Side-chain replacements in a nanobody designed against an Imm74 family immunity protein

Target, an Imm74 family immunity protein from unclassified Sorangiineae (possibly a single domain): MSTIRVVEVTRGHIRVQVGDRSLTIQGEGHLPAPGSPGYLIYANSIRAWDPPHQSDALDLAQKKDILTGVLRHFDAKGTHYTVEGEPT

Starting nanobody (VHH): QVQLVESGGGLVQAGGSLRLSCAASGSTFGIFRMGWYRQAPGKERELVAAIIIHLGLSYYADSVKGRFTISRDNAKNTVYLQMNSLKPEDTAVYYCAARGPFKPDYYWGQGTQVTVSS

The two are predicted to dock like this:
């Protein structure tokens, strides 16, 4: 079992550590305002491990696990988010 | 306006099972997430399980993973929480929650009591 840790959230991406590998998910951070979508997570951007592990297997079940780790992180922080697309 | 109605709570022996239901009605267009929270006496409300509607993606608190399963009936805007291998520590009021994509508005049910005896 690999622990999924969110190690960085910027206006444009979410960086996740899983064991000794990392992965970068695309996002869009929106400032708080009436009607704001919050942090927009692009789920279809979960495609490959960051270098040097970009050739390692990353199947759909793993991508979904990574996404749930991110959602748990945002829930714990109280961050409003939406999810665009789906892992493929 | 969204109304949430929970059902299925009750008293059960440790090791037993219960199934909770939450039916959503009213202006349910745009609900993107539904889930279950629980609150035991003297404790803060905690997330138990959630489902992201358009993904069918479910996730769980560590304390219930492997024992509880959230599922959804798409036709009726109803979510379920199947609770197996219940422990006295699971004793709490269980609340259904629903959330839209804009502003962190949570719609809450009135809660249903679950009591697990030794």
């Amino acid at each position: 079992m690999s622990t999924i840790r969110v190690v960085e959230v910027t206006r444009g991406h979410i960086r996740v550590q899983v064991g000794d590998r990392s992965l970068t998910i695309q996002g869009e951070g929106h400032l708080p305002a009436p009607g704001s979508p919050g942090y927009l997570i692009y789920a279809n951007s979960i495609r490959a491990w960051d270098p040097p592990h970009q050739s390692d297997a990353l199947d759909l079940a793993q991508k979904k696990d990574i996404l749930t780790g991110v959602l748990r992180h945002f829930d714990a922080k109280g961050t409003h988010y939406t999810v665009e697309g789906e892992p493929t | 306006q969204v109304q949430l109605v929970e059902s299925g709570g009750g008293l059960v022996q440790a090791g037993g099972s219960l199934r909770l239901s939450c039916a959503a009605s009213g202006s349910t267009f745009g609900i993107f997430r539904m889930g279950w929270y629980r609150q035991a006496p003297g404790k803060e409300r905690e997330l138990v399980a959630a489902i992201i509607i358009h993904l069918g993606l479910s996730y769980y608190a560590d304390s219930v993973k492997g024992r509880f399963t959230i599922s959804r009936d798409n036709a009726k805007n109803t979510v379920y929480l199947q609770m197996n291998s219940l422990k006295p520590e699971d004793t709490a009021v269980y609340y259904c929650a629903a959330r839209g994509p804009f502003k962190p508005d949570y719609y809450w049910g009135q809660g249903t009591q679950v009591t697990v005896s030794s």

The site combined a helical face of the target (K64, L67, T68, L71, R72, D75), a strand (Y81 to V83) and loops at A33 to P37, H80 and G85 to P87. Numbering is sequential along each chain rather than by an antibody scheme. All structures and binding outcomes here were computed, and none was measured. Each round made replacements in the nanobody and was compared with the best design so far.

Round 1, R33N/P101F, gave a large predicted loss. In CDR1, R33 had formed a salt bridge with target D75, and in CDR3 the backbone of P101 had hydrogen-bonded to target H80. The variant could not be placed reliably, leaving open whether the missing charge or the bulky ring mattered more.

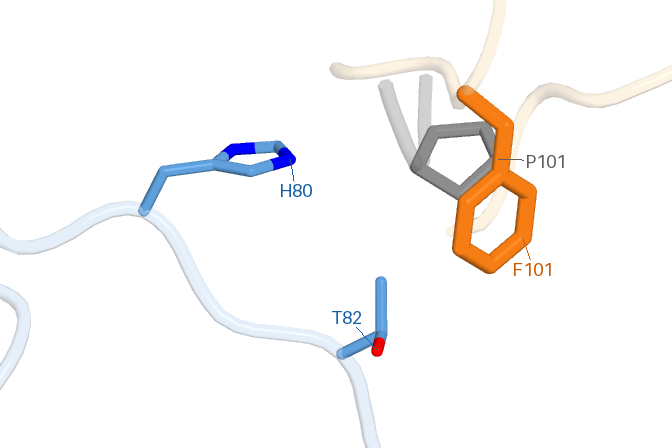
P101F is overlaid on the earlier pose near target H80 and T82, with the old side chain gray, the new one orange and target residues blue. Each close-up shows one of several predicted models, with close polar atoms joined by dashes; the description keeps to bonds found in a majority of the models.

In round 2, F32A lowered computed binding sharply. This CDR1 ring had rested against target Y81 and T82, a surface that alanine's methyl group probably could not cover. No dependable binding pose emerged.

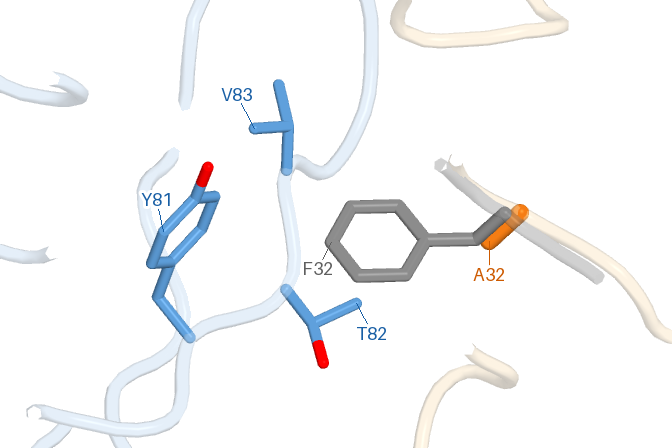
F32A is shown with target Y81, T82 and V83.

Predicted affinity was lower with R99K in round 3. The CDR3 arginine had hydrogen-bonded to target H80 and the Y81 backbone, and lay against Y81. Lysine keeps the charge but lacks the flat, branched hydrogen-bonding group, which may have mattered in these surroundings. The variant's pose was uncertain.

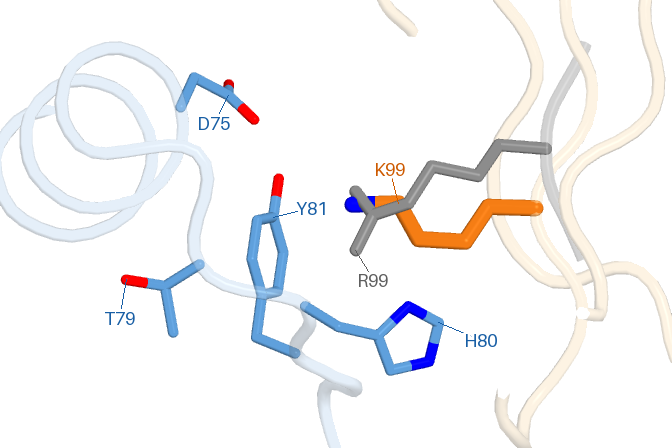
R99K is shown with target D75, H80 and Y81.

Round 4 combined I52V/L55I/R99Y/F102S, for a large predicted loss. In CDR2, I52 had contacted target L71 and L55 target E86, while F102 in CDR3 had covered target G35 and P37. These positions changed along with the hydrogen-bonding R99, and without a reliable pose no single cause could be assigned.

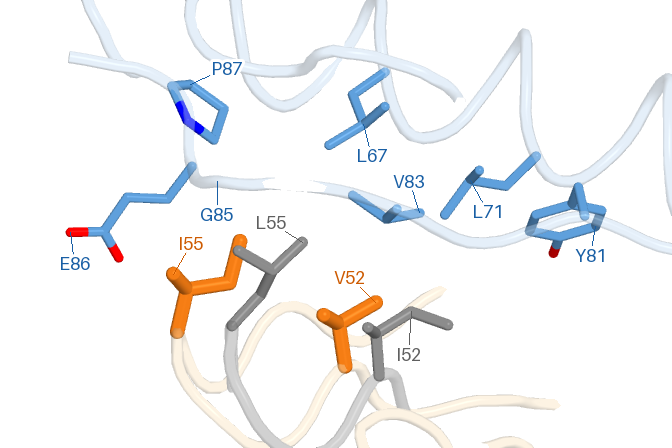
L55I and I52V are shown with target L71, V83, E86 and P87.

With P101S/P104Y in round 5, computed binding was about unchanged. In CDR3, S101 only grazed target P37 and T82, whereas Y104 lay against target A33, P34 and H80, where proline had just brushed H80. Binder R99 gained a salt bridge with target D75, but binder Y59 lost its packing against D75 and F102 its packing against P37. These effects may have cancelled, and the starting design was kept.

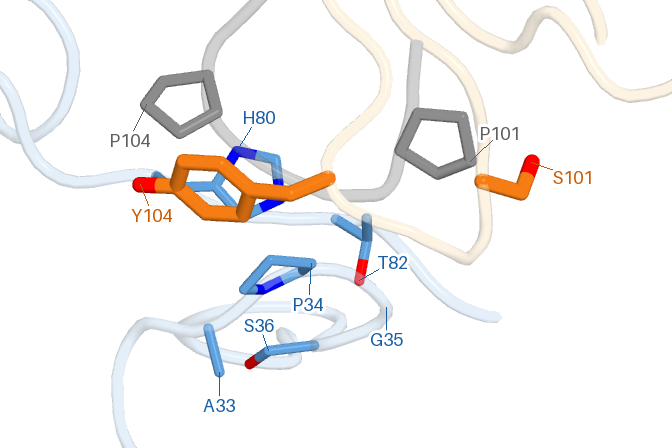
P101S and P104Y are shown with target A33, P34, H80 and T82.

Round 6, P101K, produced a predicted gain. In place of proline's backbone hydrogen bond to target H80, lysine lay along target T82 and formed a salt bridge with E84. A long chain with a positive tip plausibly suited this strand and its nearby acid. P101K was carried forward.

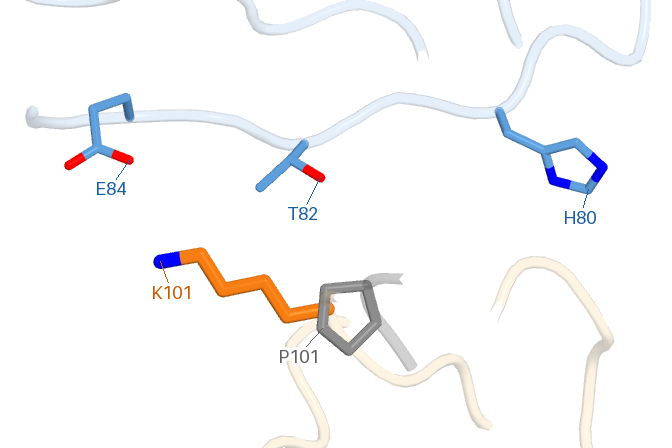
P101K is shown with target H80, T82 and E84.

Computed binding fell steeply with S58P/R99K in round 7. Position 58 in CDR2 stayed at the margin of target T68, and K99 kept arginine's contacts with target H80 and the Y81 backbone. The contacts did not explain the loss, although R99K had already fared poorly alone and proline may have strained CDR2.

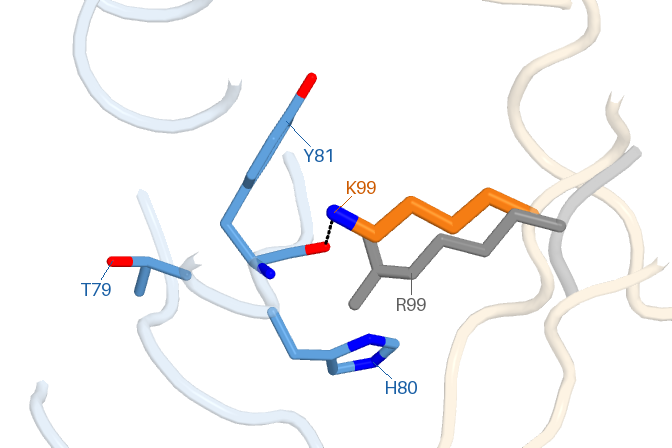
R99K is shown with target T79, H80 and Y81.

Round 8, G100D/F102Y, left predicted affinity essentially level. Position 100 in CDR3 made no lasting target contact as either residue. Y102 formed a backbone-to-backbone hydrogen bond with target G35, where phenylalanine had only skimmed G35 and S36, but the salt bridge from binder K101 to target E84 disappeared. The pair was not kept.

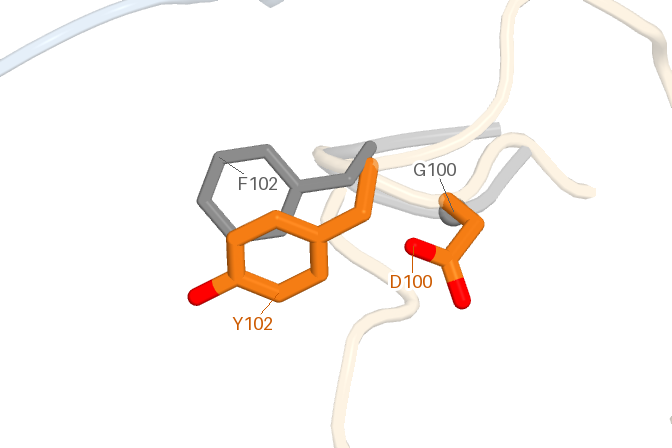
F102Y and G100D are shown with no target residue near enough to be drawn.

In round 9, H54S/R99K brought a large predicted loss. H54 in CDR2 had rested on target V83 and hydrogen-bonded to the G85 backbone. Serine, probably too short, did neither. K99 stayed against target H80 but lost the bond to the Y81 backbone, so both replacements may have contributed.

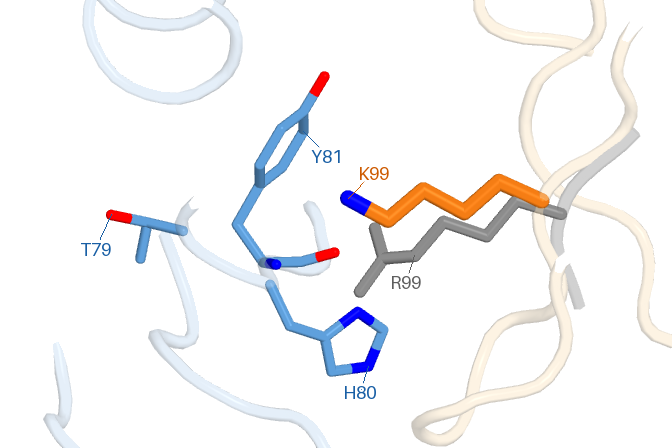
R99K is shown with target T79, H80 and Y81.

Predicted affinity was far lower for L55R/Y59F in round 10. Y59 in CDR2 had lain across target T68, L71 and R72 and hydrogen-bonded to D75 and Y81. Phenylalanine lacks the hydroxyl for such bonds, while arginine put a charge where L55 had packed against target E86. No trustworthy pose was available to separate the two effects.

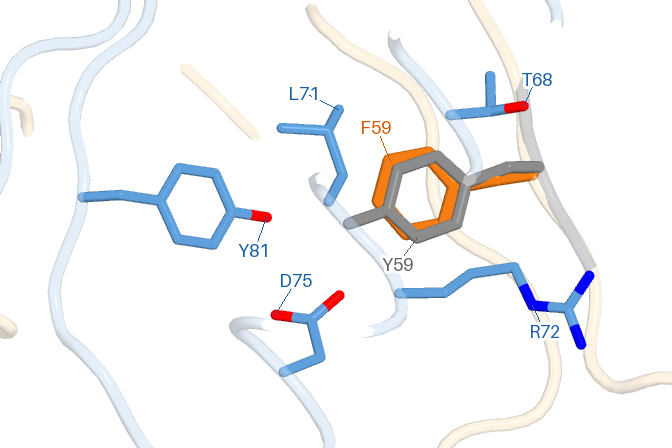
Y59F is overlaid on the earlier pose with target T68, L71, R72, D75 and Y81.

Computed binding went up in round 11 with F29S/F102Y. Position 29 in CDR1 had no persistent target contact before or after, whereas Y102 settled against target G35 and P37, more closely than phenylalanine had. A better fit to this loop was a possible reason, but F102Y had brought no gain alongside G100D, so an indirect effect of F29S could not be excluded. Both were carried forward.

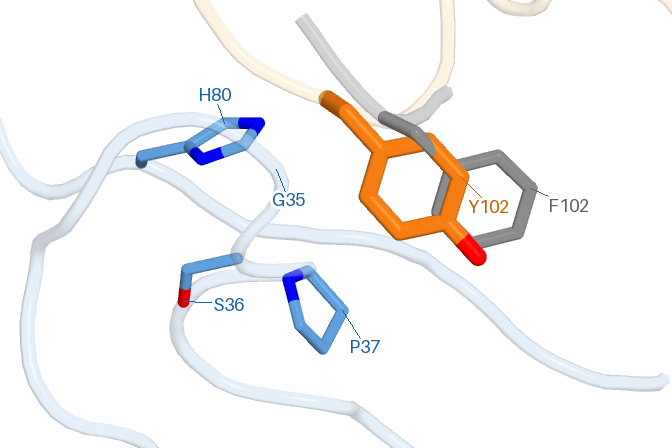
F102Y is shown with target G35, S36, P37 and H80.

Round 12, R33Q/R99K/G100D/Y106P, gave a predicted gain. Q33 gave up the salt bridge with target D75 and hydrogen-bonded to target Y81. K99 made the opposite move, leaving arginine's hydrogen bonds to H80 and Y81 to pair with D75. CDR3 positions 100 and 106 remained without stable target contacts. Elsewhere, binder L55 reached target P87, the backbones of binder Y60 and K103 bonded to target R72 and H80 respectively, and binder F32 lost contact with target V83.

Every earlier variant with R99K had retained R33, so removing that arginine may have freed D75 for lysine. No replacement was isolated here, and all four were carried forward.

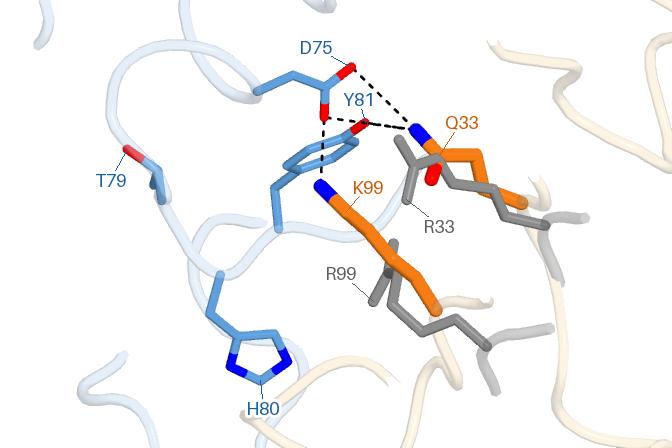
R99K and R33Q are shown with target D75, H80 and Y81.

A large predicted loss followed F32R/I52S/L55F/Y59L in round 13. The original residues had covered target Y81 and T82 (F32), L71 (I52), E86 and P87 (L55), and the helical face (Y59). The pose became unreliable, plausibly because so much nonpolar packing was altered and the Y59 hydroxyl removed at once.

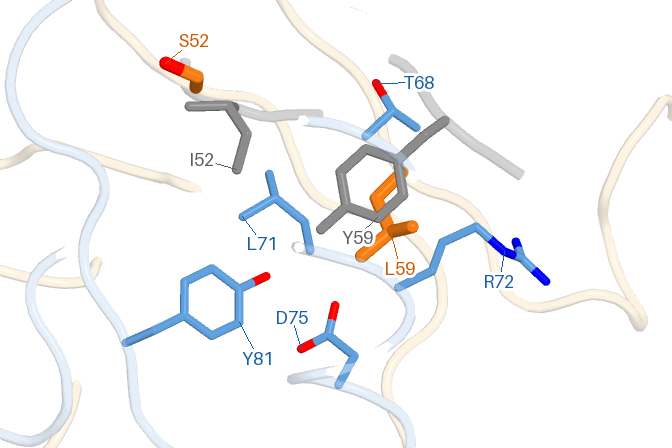
Y59L and I52S are shown with target T68, L71, R72, D75 and Y81.

In round 14, F32Y/K99R/Y102E/P104K sent computed binding far down. The replacements added a hydroxyl to the ring beside target Y81 and T82, altered the partner of target D75, and put charges where Y102 had met target G35 and P104 target H80. With no credible pose, their individual effects remained unknown.

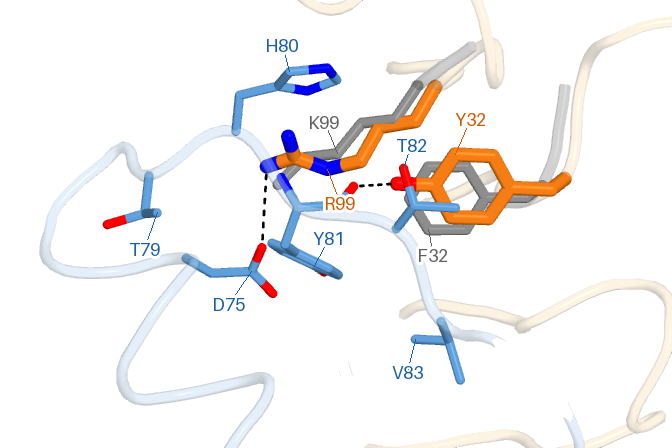
F32Y and K99R are shown with target D75, H80, Y81 and T82.

Round 15, I52V/K103Q, made little difference to predicted affinity. The shorter valine only just reached target L71, and binder framework residue L47 lost contact with target D75. Q103 kept the hydrogen bond to target H80, consistent with that bond coming from the binder's backbone. The best design so far was retained.

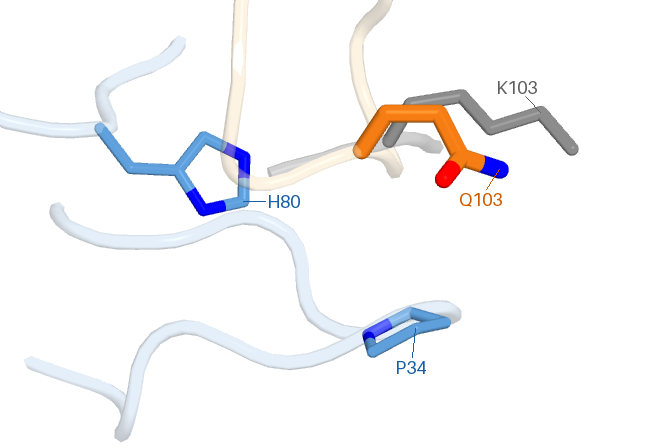
K103Q is shown with target P34 and H80.

Predicted affinity dropped markedly with F32L/I52V in round 16. L32 lost the packing against target Y81 and merely grazed T82, and V52 again drew back from target L71. Binder K99 gained a hydrogen bond to target Y81, while binder Y60 lost its bond to target R72. Since I52V had been tolerated in round 15, loss of the flat ring at 32 was the likelier cause.

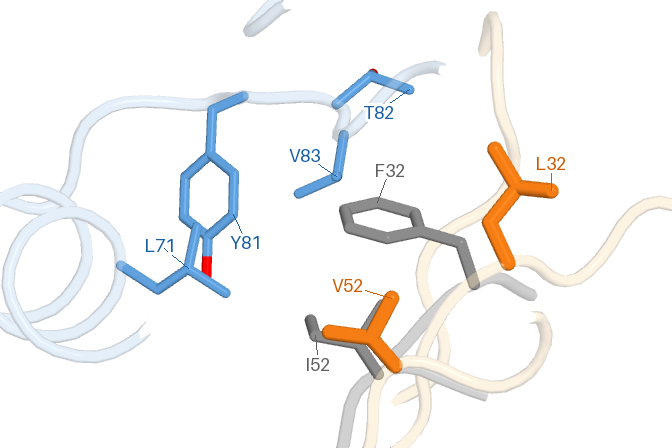
F32L and I52V are shown with target L71, Y81, T82 and V83.

Round 17, G30S/I53L/H54S/P106L, resulted in a predicted loss. Positions 30, 53 and 106, one in each CDR, made no sustained target contact either way. S54 again lacked histidine's contacts with target V83 and G85. Binder K99 gained packing against target Y81, but binder L55 lost target P87 and Y60 its bond to target R72. H54S was the most direct suspect, though it was never tried alone.

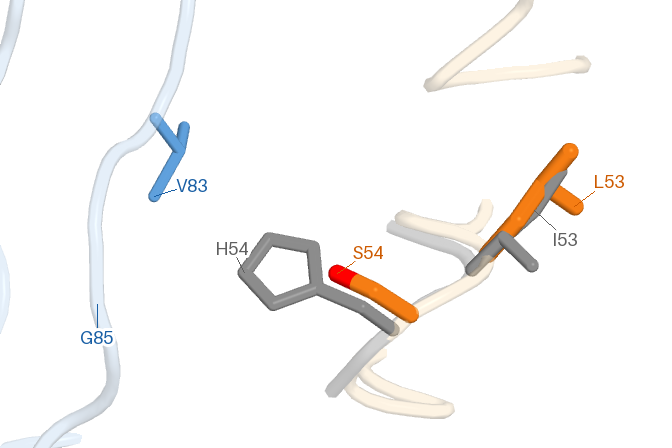
H54S and I53L are shown with target V83 and G85.

The best design overall came from round 12 and carried F29S/R33Q/R99K/G100D/P101K/F102Y/Y106P. Its interface was modelled with confidence, and its predicted affinity was far higher than that of the starting design.

Final nanobody: QVQLVESGGGLVQAGGSLRLSCAASGSTSGIFQMGWYRQAPGKERELVAAIIIHLGLSYYADSVKGRFTISRDNAKNTVYLQMNSLKPEDTAVYYCAAKDKYKPDPYWGQGTQVTVSS

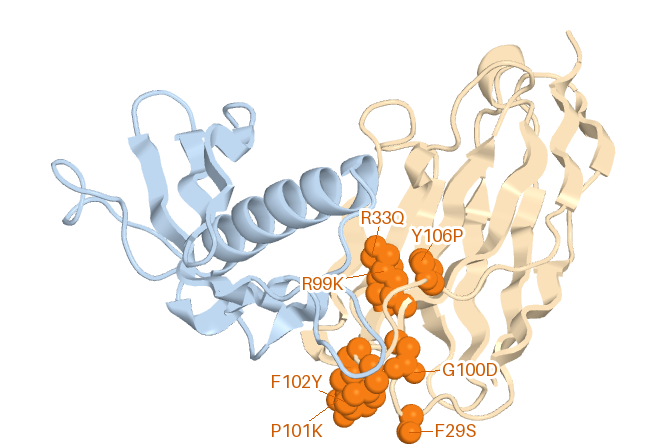
The final complex is shown with the target pale blue, the binder pale orange and side chains that differ from the start as orange spheres.

For this target, the predictions favored phenylalanine at binder position 32 against target Y81 and T82, with the single replacement F32A giving the clearest evidence. Less directly, they favored histidine at 54 for target V83 and G85, and tyrosine at 59 to cover the helix and hydrogen-bond to D75 and Y81. Aliphatic residues at binder 52, 55 and 57 supplied the surrounding packing, and binder D62 paired with target R72, although 57 and 62 were never varied.

Target D75 had a positive partner in each successive best design, first binder R33 and later K99, with Q33 bonding to target Y81. Lysine was favored at binder 101 along target T82, though its salt bridge with E84 was absent from the final model. An aromatic ring at 102 suited the G35 loop, and 103 appeared tolerant because it bonded through its backbone. The predictions argued against shrinking F32, against combinations that removed H54 or the Y59 hydroxyl, and against lysine at 99 while arginine remained at 33.